Editing a minibinder against phosphoglycerate mutase

The target was the 2,3-diphosphoglycerate-dependent phosphoglycerate mutase, a glycolytic enzyme, from Pseudomonadota. The site comprised an exposed strand, the loop leading into it and a neighboring helix. All structures and binding effects here were computed, and none was measured.

Target sequence: MNGFADVADHYRSINIYWELNLNLYVVRHGETDANAEQRYLGALDVGLNAKGEAQAQELRLSIPSDAKTVIVSPLQRAQQTADIIFKDIDLPVVTVCGFRERSVGVFEGLTQTQARAQYPDLWRKNVTRGWNEAPTNGESIKDVVTRVAYELNQLIAAYRGESVVLIAHGFVAKTIRALAHQDFSDFFDWQLSNGCLLHVHLPEQFSPDFEHLMRTLPVQSAQ

Starting binder, 93 residues: DIKISAESDRSVKLEFNGNTYKLKNGSPEGFQRFIEKVLAMMAVDGASQEEIKEVLEALLAVLEQKIKKAKKSGESVDESNTDFLKQFLSALR

The two are predicted to dock like this:
Amino acid sequence: MNGFADVADHYRSINIYWELNLNLYVVRHGETDANAEQRYLGALDVGLNAKGEAQAQELRLSIPSDAKTVIVSPLQRAQQTADIIFKDIDLPVVTVCGFRERSVGVFEGLTQTQARAQYPDLWRKNVTRGWNEAPTNGESIKDVVTRVAYELNQLIAAYRGESVVLIAHGFVAKTIRALAHQDFSDFFDWQLSNGCLLHVHLPEQFSPDFEHLMRTLPVQSAQ
Amino acid sequence: DIKISAESDRSVKLEFNGNTYKLKNGSPEGFQRFIEKVLAMMAVDGASQEEIKEVLEALLAVLEQKIKKAKKSGESVDESNTDFLKQFLSALR
């Protein structure tokens, strides 16, 4: 029995399987004033601040050289980040609405102190942390997971075996990471910083089990 | 609905089924990749062969108008992108 030949064949099998996966590089847009002031920021369509622009300039050094397509959230802060990063780079840019940030409804633009003061009942229920719950006019975690998983499947179907850059948001990034791991247990503990990049591999057959994922989401105590 | 616009033969914007596809300052190779990536996403999005042909024909028409304008103003023009589309559309017959 030739153990070296068996190991070499194993590496070839792993490499072939890896090449069929989607290589996804998820970028969180640069900083906005809302981020710097620790305000809820979802659907509110604000642009980058000066630090955010500098972060996007620095990201030019981190973009993988083998990227073939850029996917961008429709929100201004993501669009501006992509414009800075890919200014002189000859890649297709596709704006996909389903990668927009989680809407937080009536909390948009408020600090935590303001949201607590203005919407004490919603705040007490801790509605941003429940699977099926949302601030008034906002999205639940389930809503975002559903649309992001759908869009990930579209990207896999269109671009499998390629490297793709997605310019999106903090909640979208943690959603993608949790879906790739099939585990939401650290969902509230992990966060991608503004102007930073997450690399994940998504398998060709990506079929997340939402009921299982819901059960792994930590239960949060009401305050 | 299909919406197409161009600032030049190297800078195009296309909207289809809620998605927006852009290419800025594309080289001929960049344009071919752009078409491939647009078609891949449109196909996944359920576009028929007839819809794909209509999009490419409309894009060609927009680019030909830009080339015609540029020639009348005395500008040097590169027809590689429209030539590529013509060849591609001919192969879809």

At the start, the binder's third strand paired with the target's, Thr20 and Lys22 making backbone hydrogen bonds to target Thr95 and Val93. The following binder loop met target Asp90, and the binder's first helix lay across Pro92 and the target helix. Edits always refer to binder residues.

The first step was Arg33Leu. In the binder's first helix, Arg33 formed a salt bridge with target Asp90 and hydrogen-bonded to its backbone. As a result of the edit, predicted affinity was gained, and this became the current lead. Leu33 packed against target Pro92, suggesting that covering the nonpolar ring was worth more than an exposed charge pair.

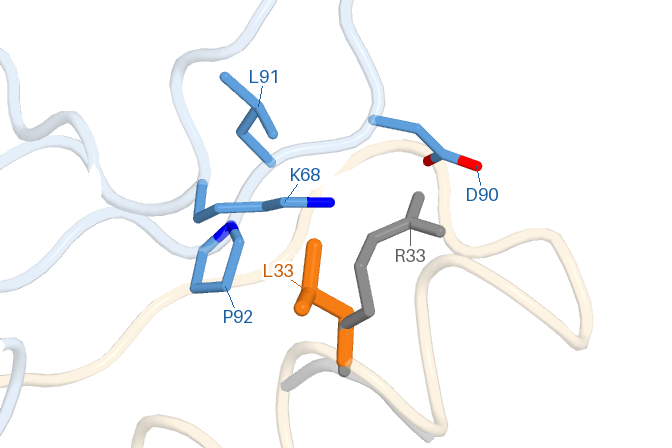
Arg33Leu near target Lys68, Asp90 and Pro92, with the old side chain gray, the new one orange and target residues blue. Throughout, dashed lines are the polar contacts of just the one model drawn; the text counts only contacts that most of the models share.

Next came Val44Glu, further along that helix, where valine rested on target Gln154, Ala157 and Ala158. With glutamate introduced, we saw much looser predicted binding. No reliable pose emerged, probably because two alanines offer a carboxylate nothing in exchange for its lost water.

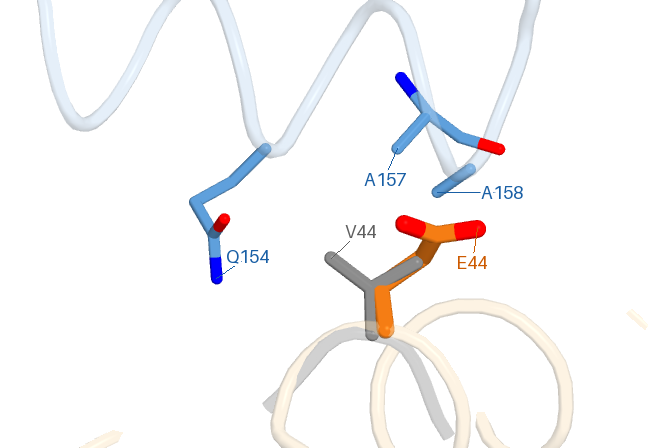
Val44Glu beside target Gln154, Ala157 and Ala158.

Leu23Ala shortened a strand residue that only grazed target Asp90, Leu91 and Pro92. The substitution reduced predicted affinity. Ala23 had no consistent target contact. So small a change at the interface hardly explained the result, and leucine may also have supported the binder's fold.

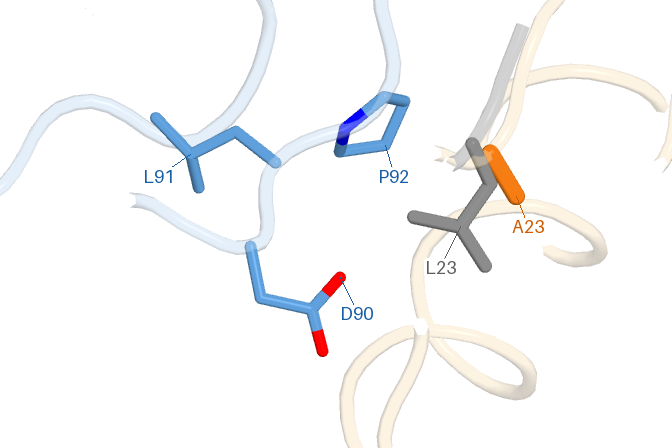
Leu23Ala near target Asp90, Leu91 and Pro92.

Lys24Glu reversed the charge of a loop residue that formed a salt bridge with target Asp83. As a result, much predicted affinity was lost. The complex could not be modelled with confidence, plausibly because attraction to an acidic stretch of the target had become repulsion.

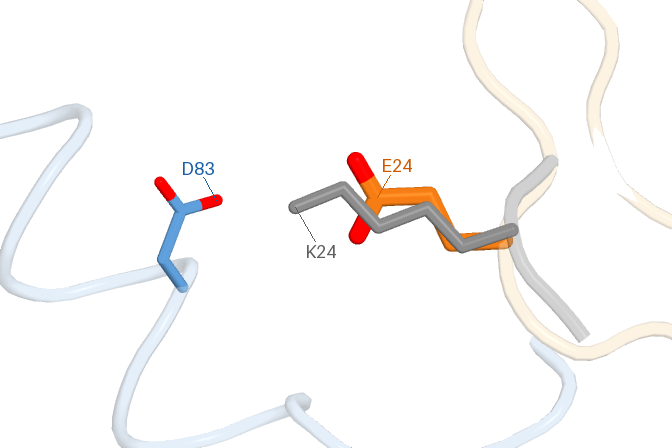
Lys24Glu with target Asp83.

Phe34Asp replaced a helix residue whose ring lay against target Pro92. With this edit, modelled binding was far looser. No dependable pose remained. Aspartate presumably removed good aromatic packing while bringing a negative charge near target Asp90.

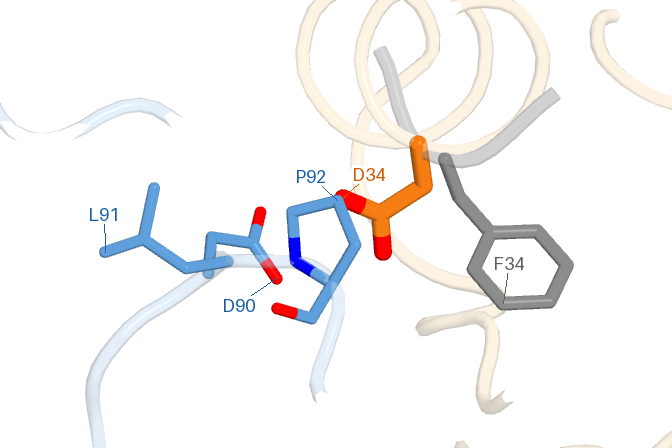
Phe34Asp near target Asp90, Leu91 and Pro92.

The next step was Lys37Ser. This helix lysine packed on target Pro92 and Tyr159, made a backbone hydrogen bond with Tyr159 and paired with Glu162. The substitution enhanced predicted affinity and was carried forward in the current lead. Ser37 gave up the salt bridge but still touched Pro92 and Tyr159, hydrogen-bonding to the tyrosine. Binder Asn25 now met target Asp90, and binder Glu36 no longer sat close to the like charge of target Glu162. The compact side chain may have let the helix seat better.

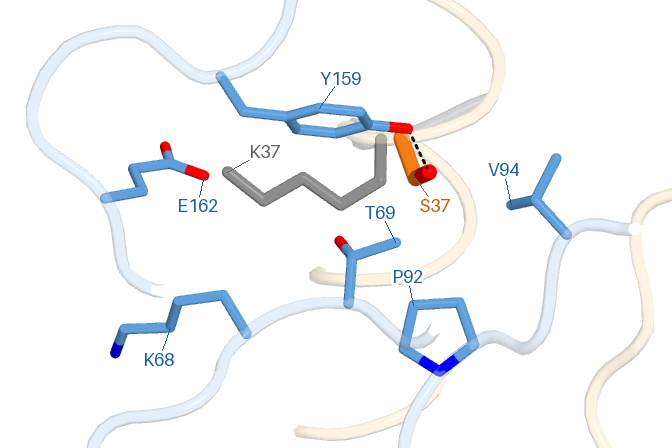
Lys37Ser among target Pro92, Val94, Tyr159 and Glu162.

Asn19Asp altered a strand residue that lightly brushed target Val94, Thr95 and Val96. As a result, predicted affinity fell sharply. The binder adopted a different pose, with Asp19 near the like-charged target Asp45. A charge beside the paired strands may have disfavored the original arrangement.

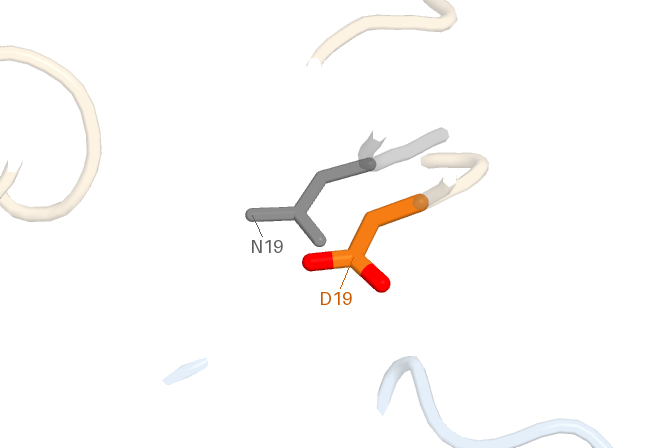
Asn19Asp, with no target residue near enough to be drawn.

Lys22Leu/Asn25Glu/Ala40Ser/Asp45Glu came as one step. Lys22 paired through its backbone with target Val93, Asn25 touched target Asp90, Ala40 rested on target Ala158, and binder Asp45 hydrogen-bonded to target Gln154. With all four introduced, we saw much looser computed binding. There was no trustworthy pose. Glutamate beside target Asp90 was a reasonable suspect, but the edits could not be separated.

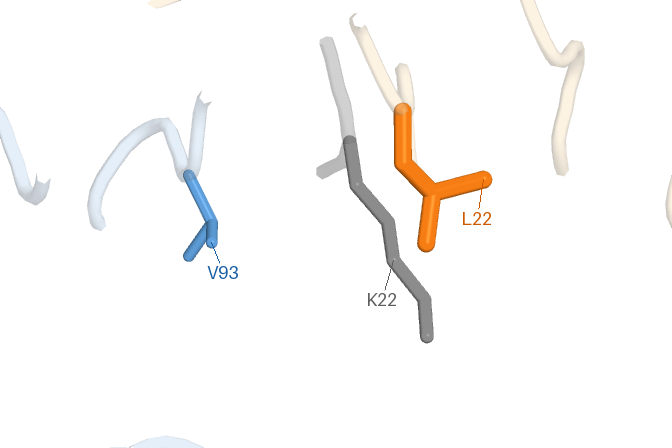
Lys22Leu, one of the four edits, with target Val93.

Val44Tyr put an aromatic ring in place of the valine facing target Gln154, Ala157 and Ala158. The substitution greatly reduced predicted affinity. Tyr44 touched Gln154 and Ala157 but not Ala158. Further away, binder Asn25 and Gly26 lost contacts with target Asp90, as did binder Leu33 with target Lys68. Taken with the glutamate result, this suggested little room for a long or bulky side chain.

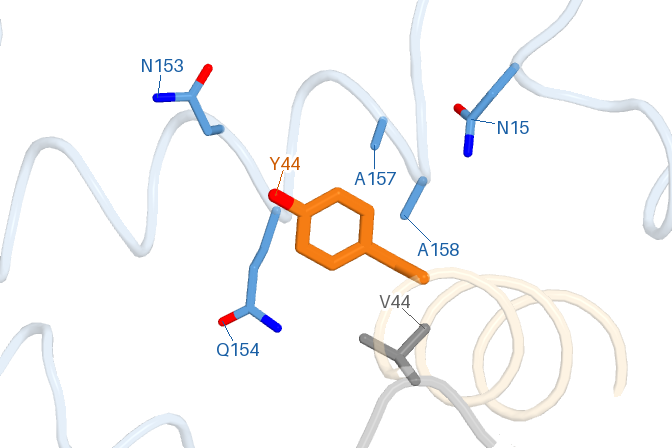
Val44Tyr beside target Gln154, Ala157 and Ala158.

Ser27Val changed a loop residue that hydrogen-bonded to target Asp90 through both backbone and side chain. As a result, a great deal of predicted affinity was lost. The binder could not be placed confidently. Valine has no hydroxyl to offer a carboxylate, and its branching may also have strained the loop.

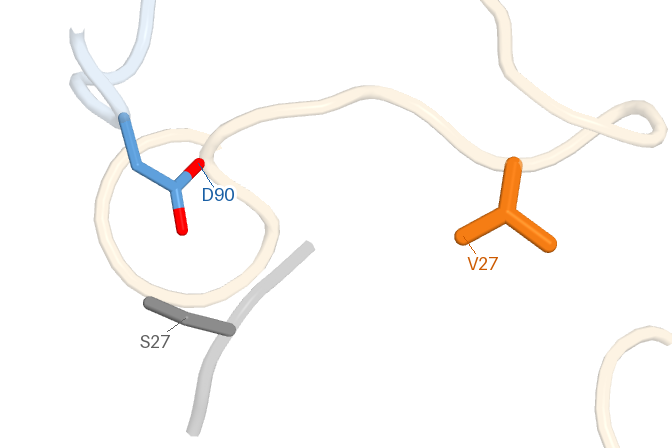
Ser27Val with target Asp90.

Asn19Glu returned to the asparagine skimming target Val94, Thr95 and Val96. With glutamate there, predicted binding was looser, though by less than with aspartate. The pose again changed, leaving Glu19 near target Asp45 and in a salt bridge with target Arg100, which may have partly compensated. Neither acid seemed to suit the original site.

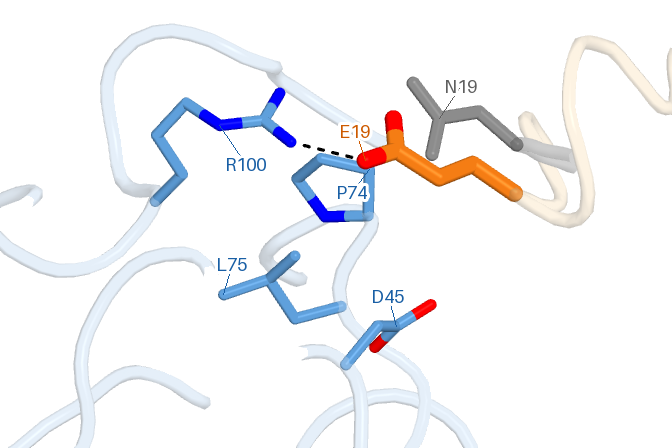
Asn19Glu near target Asp45, Pro74, Leu75 and Arg100.

Gly30Tyr added a large side chain where the binder's helix just grazed target Asp90 and Pro92. The substitution strongly reduced predicted affinity. Tyr30 packed on Asp90 and Leu91, but the pose shifted. Binder Ser27 lost a hydrogen bond to Asp90, and binder Leu33 and Ser37 lost packing on target Lys68 and Tyr159, respectively. Glycine had probably allowed a close approach that the ring obstructed.

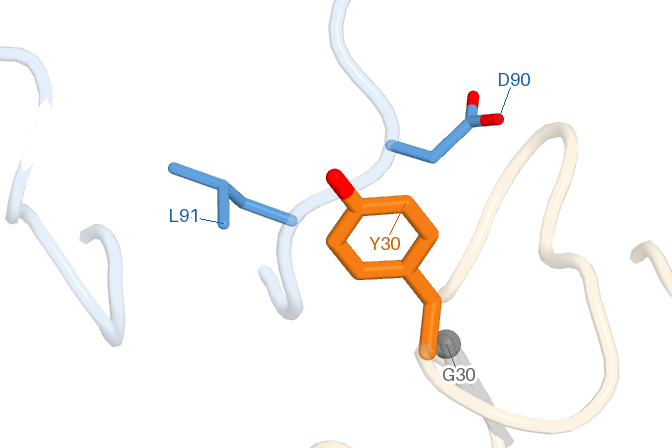
Gly30Tyr against target Asp90 and Leu91.

Another step combined Lys22Gln/Asn25Tyr/Val44Ala/Lys69Glu. Lys22 paired with target Val93, Asn25 touched target Asp90, Val44 met target Gln154, Ala157 and Ala158, and Lys69, in the binder's second helix, had no steady target contact. As a result of these edits, predicted affinity was gained, and all four entered the current lead.

Gln22 kept the backbone pairing. Tyr25 lay along target Asp88, Ile89 and Asp90, hydrogen-bonding to the Asp88 backbone and, through its own backbone, to Asp90. Ala44 still touched both target alanines, and Glu69 stayed off the interface. Binder Ser37 stopped packing on target Tyr159, and binder Asp45 lost its bond to target Gln154. The tyrosine's wider reach was a plausible contributor, but no edit was tested alone.

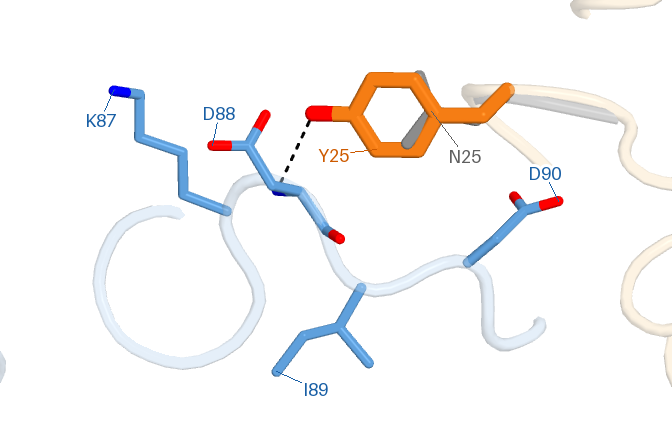
Asn25Tyr, one of the four edits, along target Lys87, Asp88, Ile89 and Asp90.

Gly26Lys replaced a loop glycine whose backbone hydrogen-bonded to target Asp90. With lysine introduced, we saw far looser predicted binding. Lys26 scarcely reached Asp90, binder Leu23 lost its packing there, and binder Tyr25 let go of target Asp88. The loop probably needed a backbone conformation that glycine adopts easily, and a complementary charge did not make up for it.

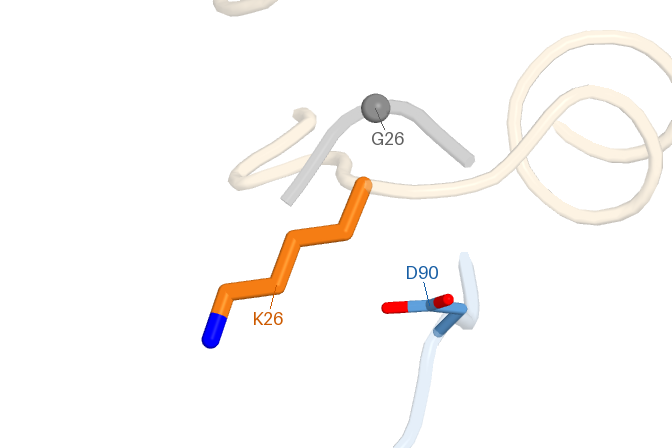
Gly26Lys near target Asp90.

Ala40Gly removed the methyl group resting on target Ala158. The substitution was roughly neutral for predicted affinity, and the current lead kept alanine. Gly40 made only slight contact. Binder Ala44 traded the target alanines for Gln154, while binder Ser37 regained packing on target Tyr159, so gains and losses may have balanced.

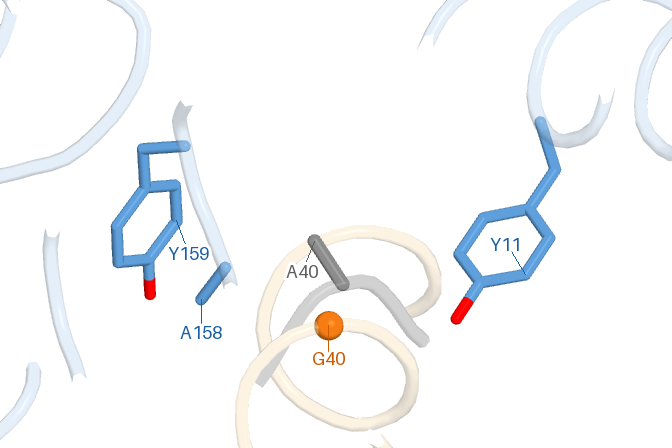
Ala40Gly near target Tyr11, Ala158 and Tyr159.

The best design overall carried Lys22Gln/Asn25Tyr/Arg33Leu/Lys37Ser/Val44Ala/Lys69Glu. It was predicted to bind far better than the starting binder, with a confidently modelled interface.

Final sequence: DIKISAESDRSVKLEFNGNTYQLKYGSPEGFQLFIESVLAMMAADGASQEEIKEVLEALLAVLEQKIKEAKKSGESVDESNTDFLKQFLSALR

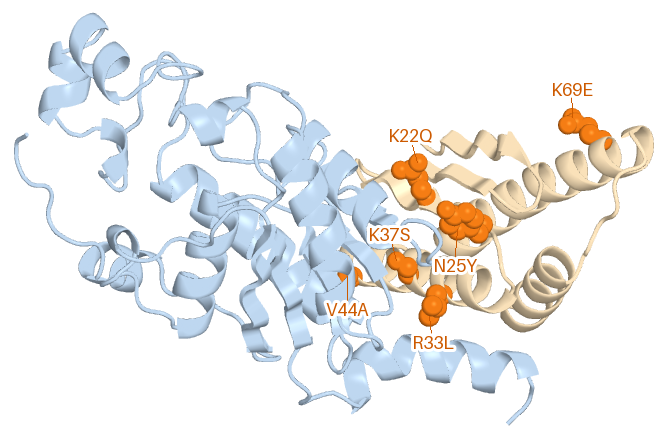
The final complex, with the target pale blue, the binder pale orange and side chains that differ from the start as orange spheres.

The predictions favored a binder that pairs its backbone at positions 20 and 22 with target Thr95 and Val93, laying Tyr21 over Val94. Around target Asp90 they favored Leu23, glycine at 26 and a serine hydroxyl at 27, with Tyr25 supported only as part of a combination. Target Pro92 was best covered by hydrophobic Leu33 and Phe34, alongside a small polar Ser37 bonding to Tyr159. Against the target helix, binder Met41 packed on Leu155, Ala158 and Tyr159, flanked by small uncharged residues at 40 and 44. The predictions disfavored acids at binder positions 19, 24, 34 and 44, and bulk at 26, 30 and 44. Salt bridges at 33 and 37 were dispensable, and a close fit appeared to matter more there.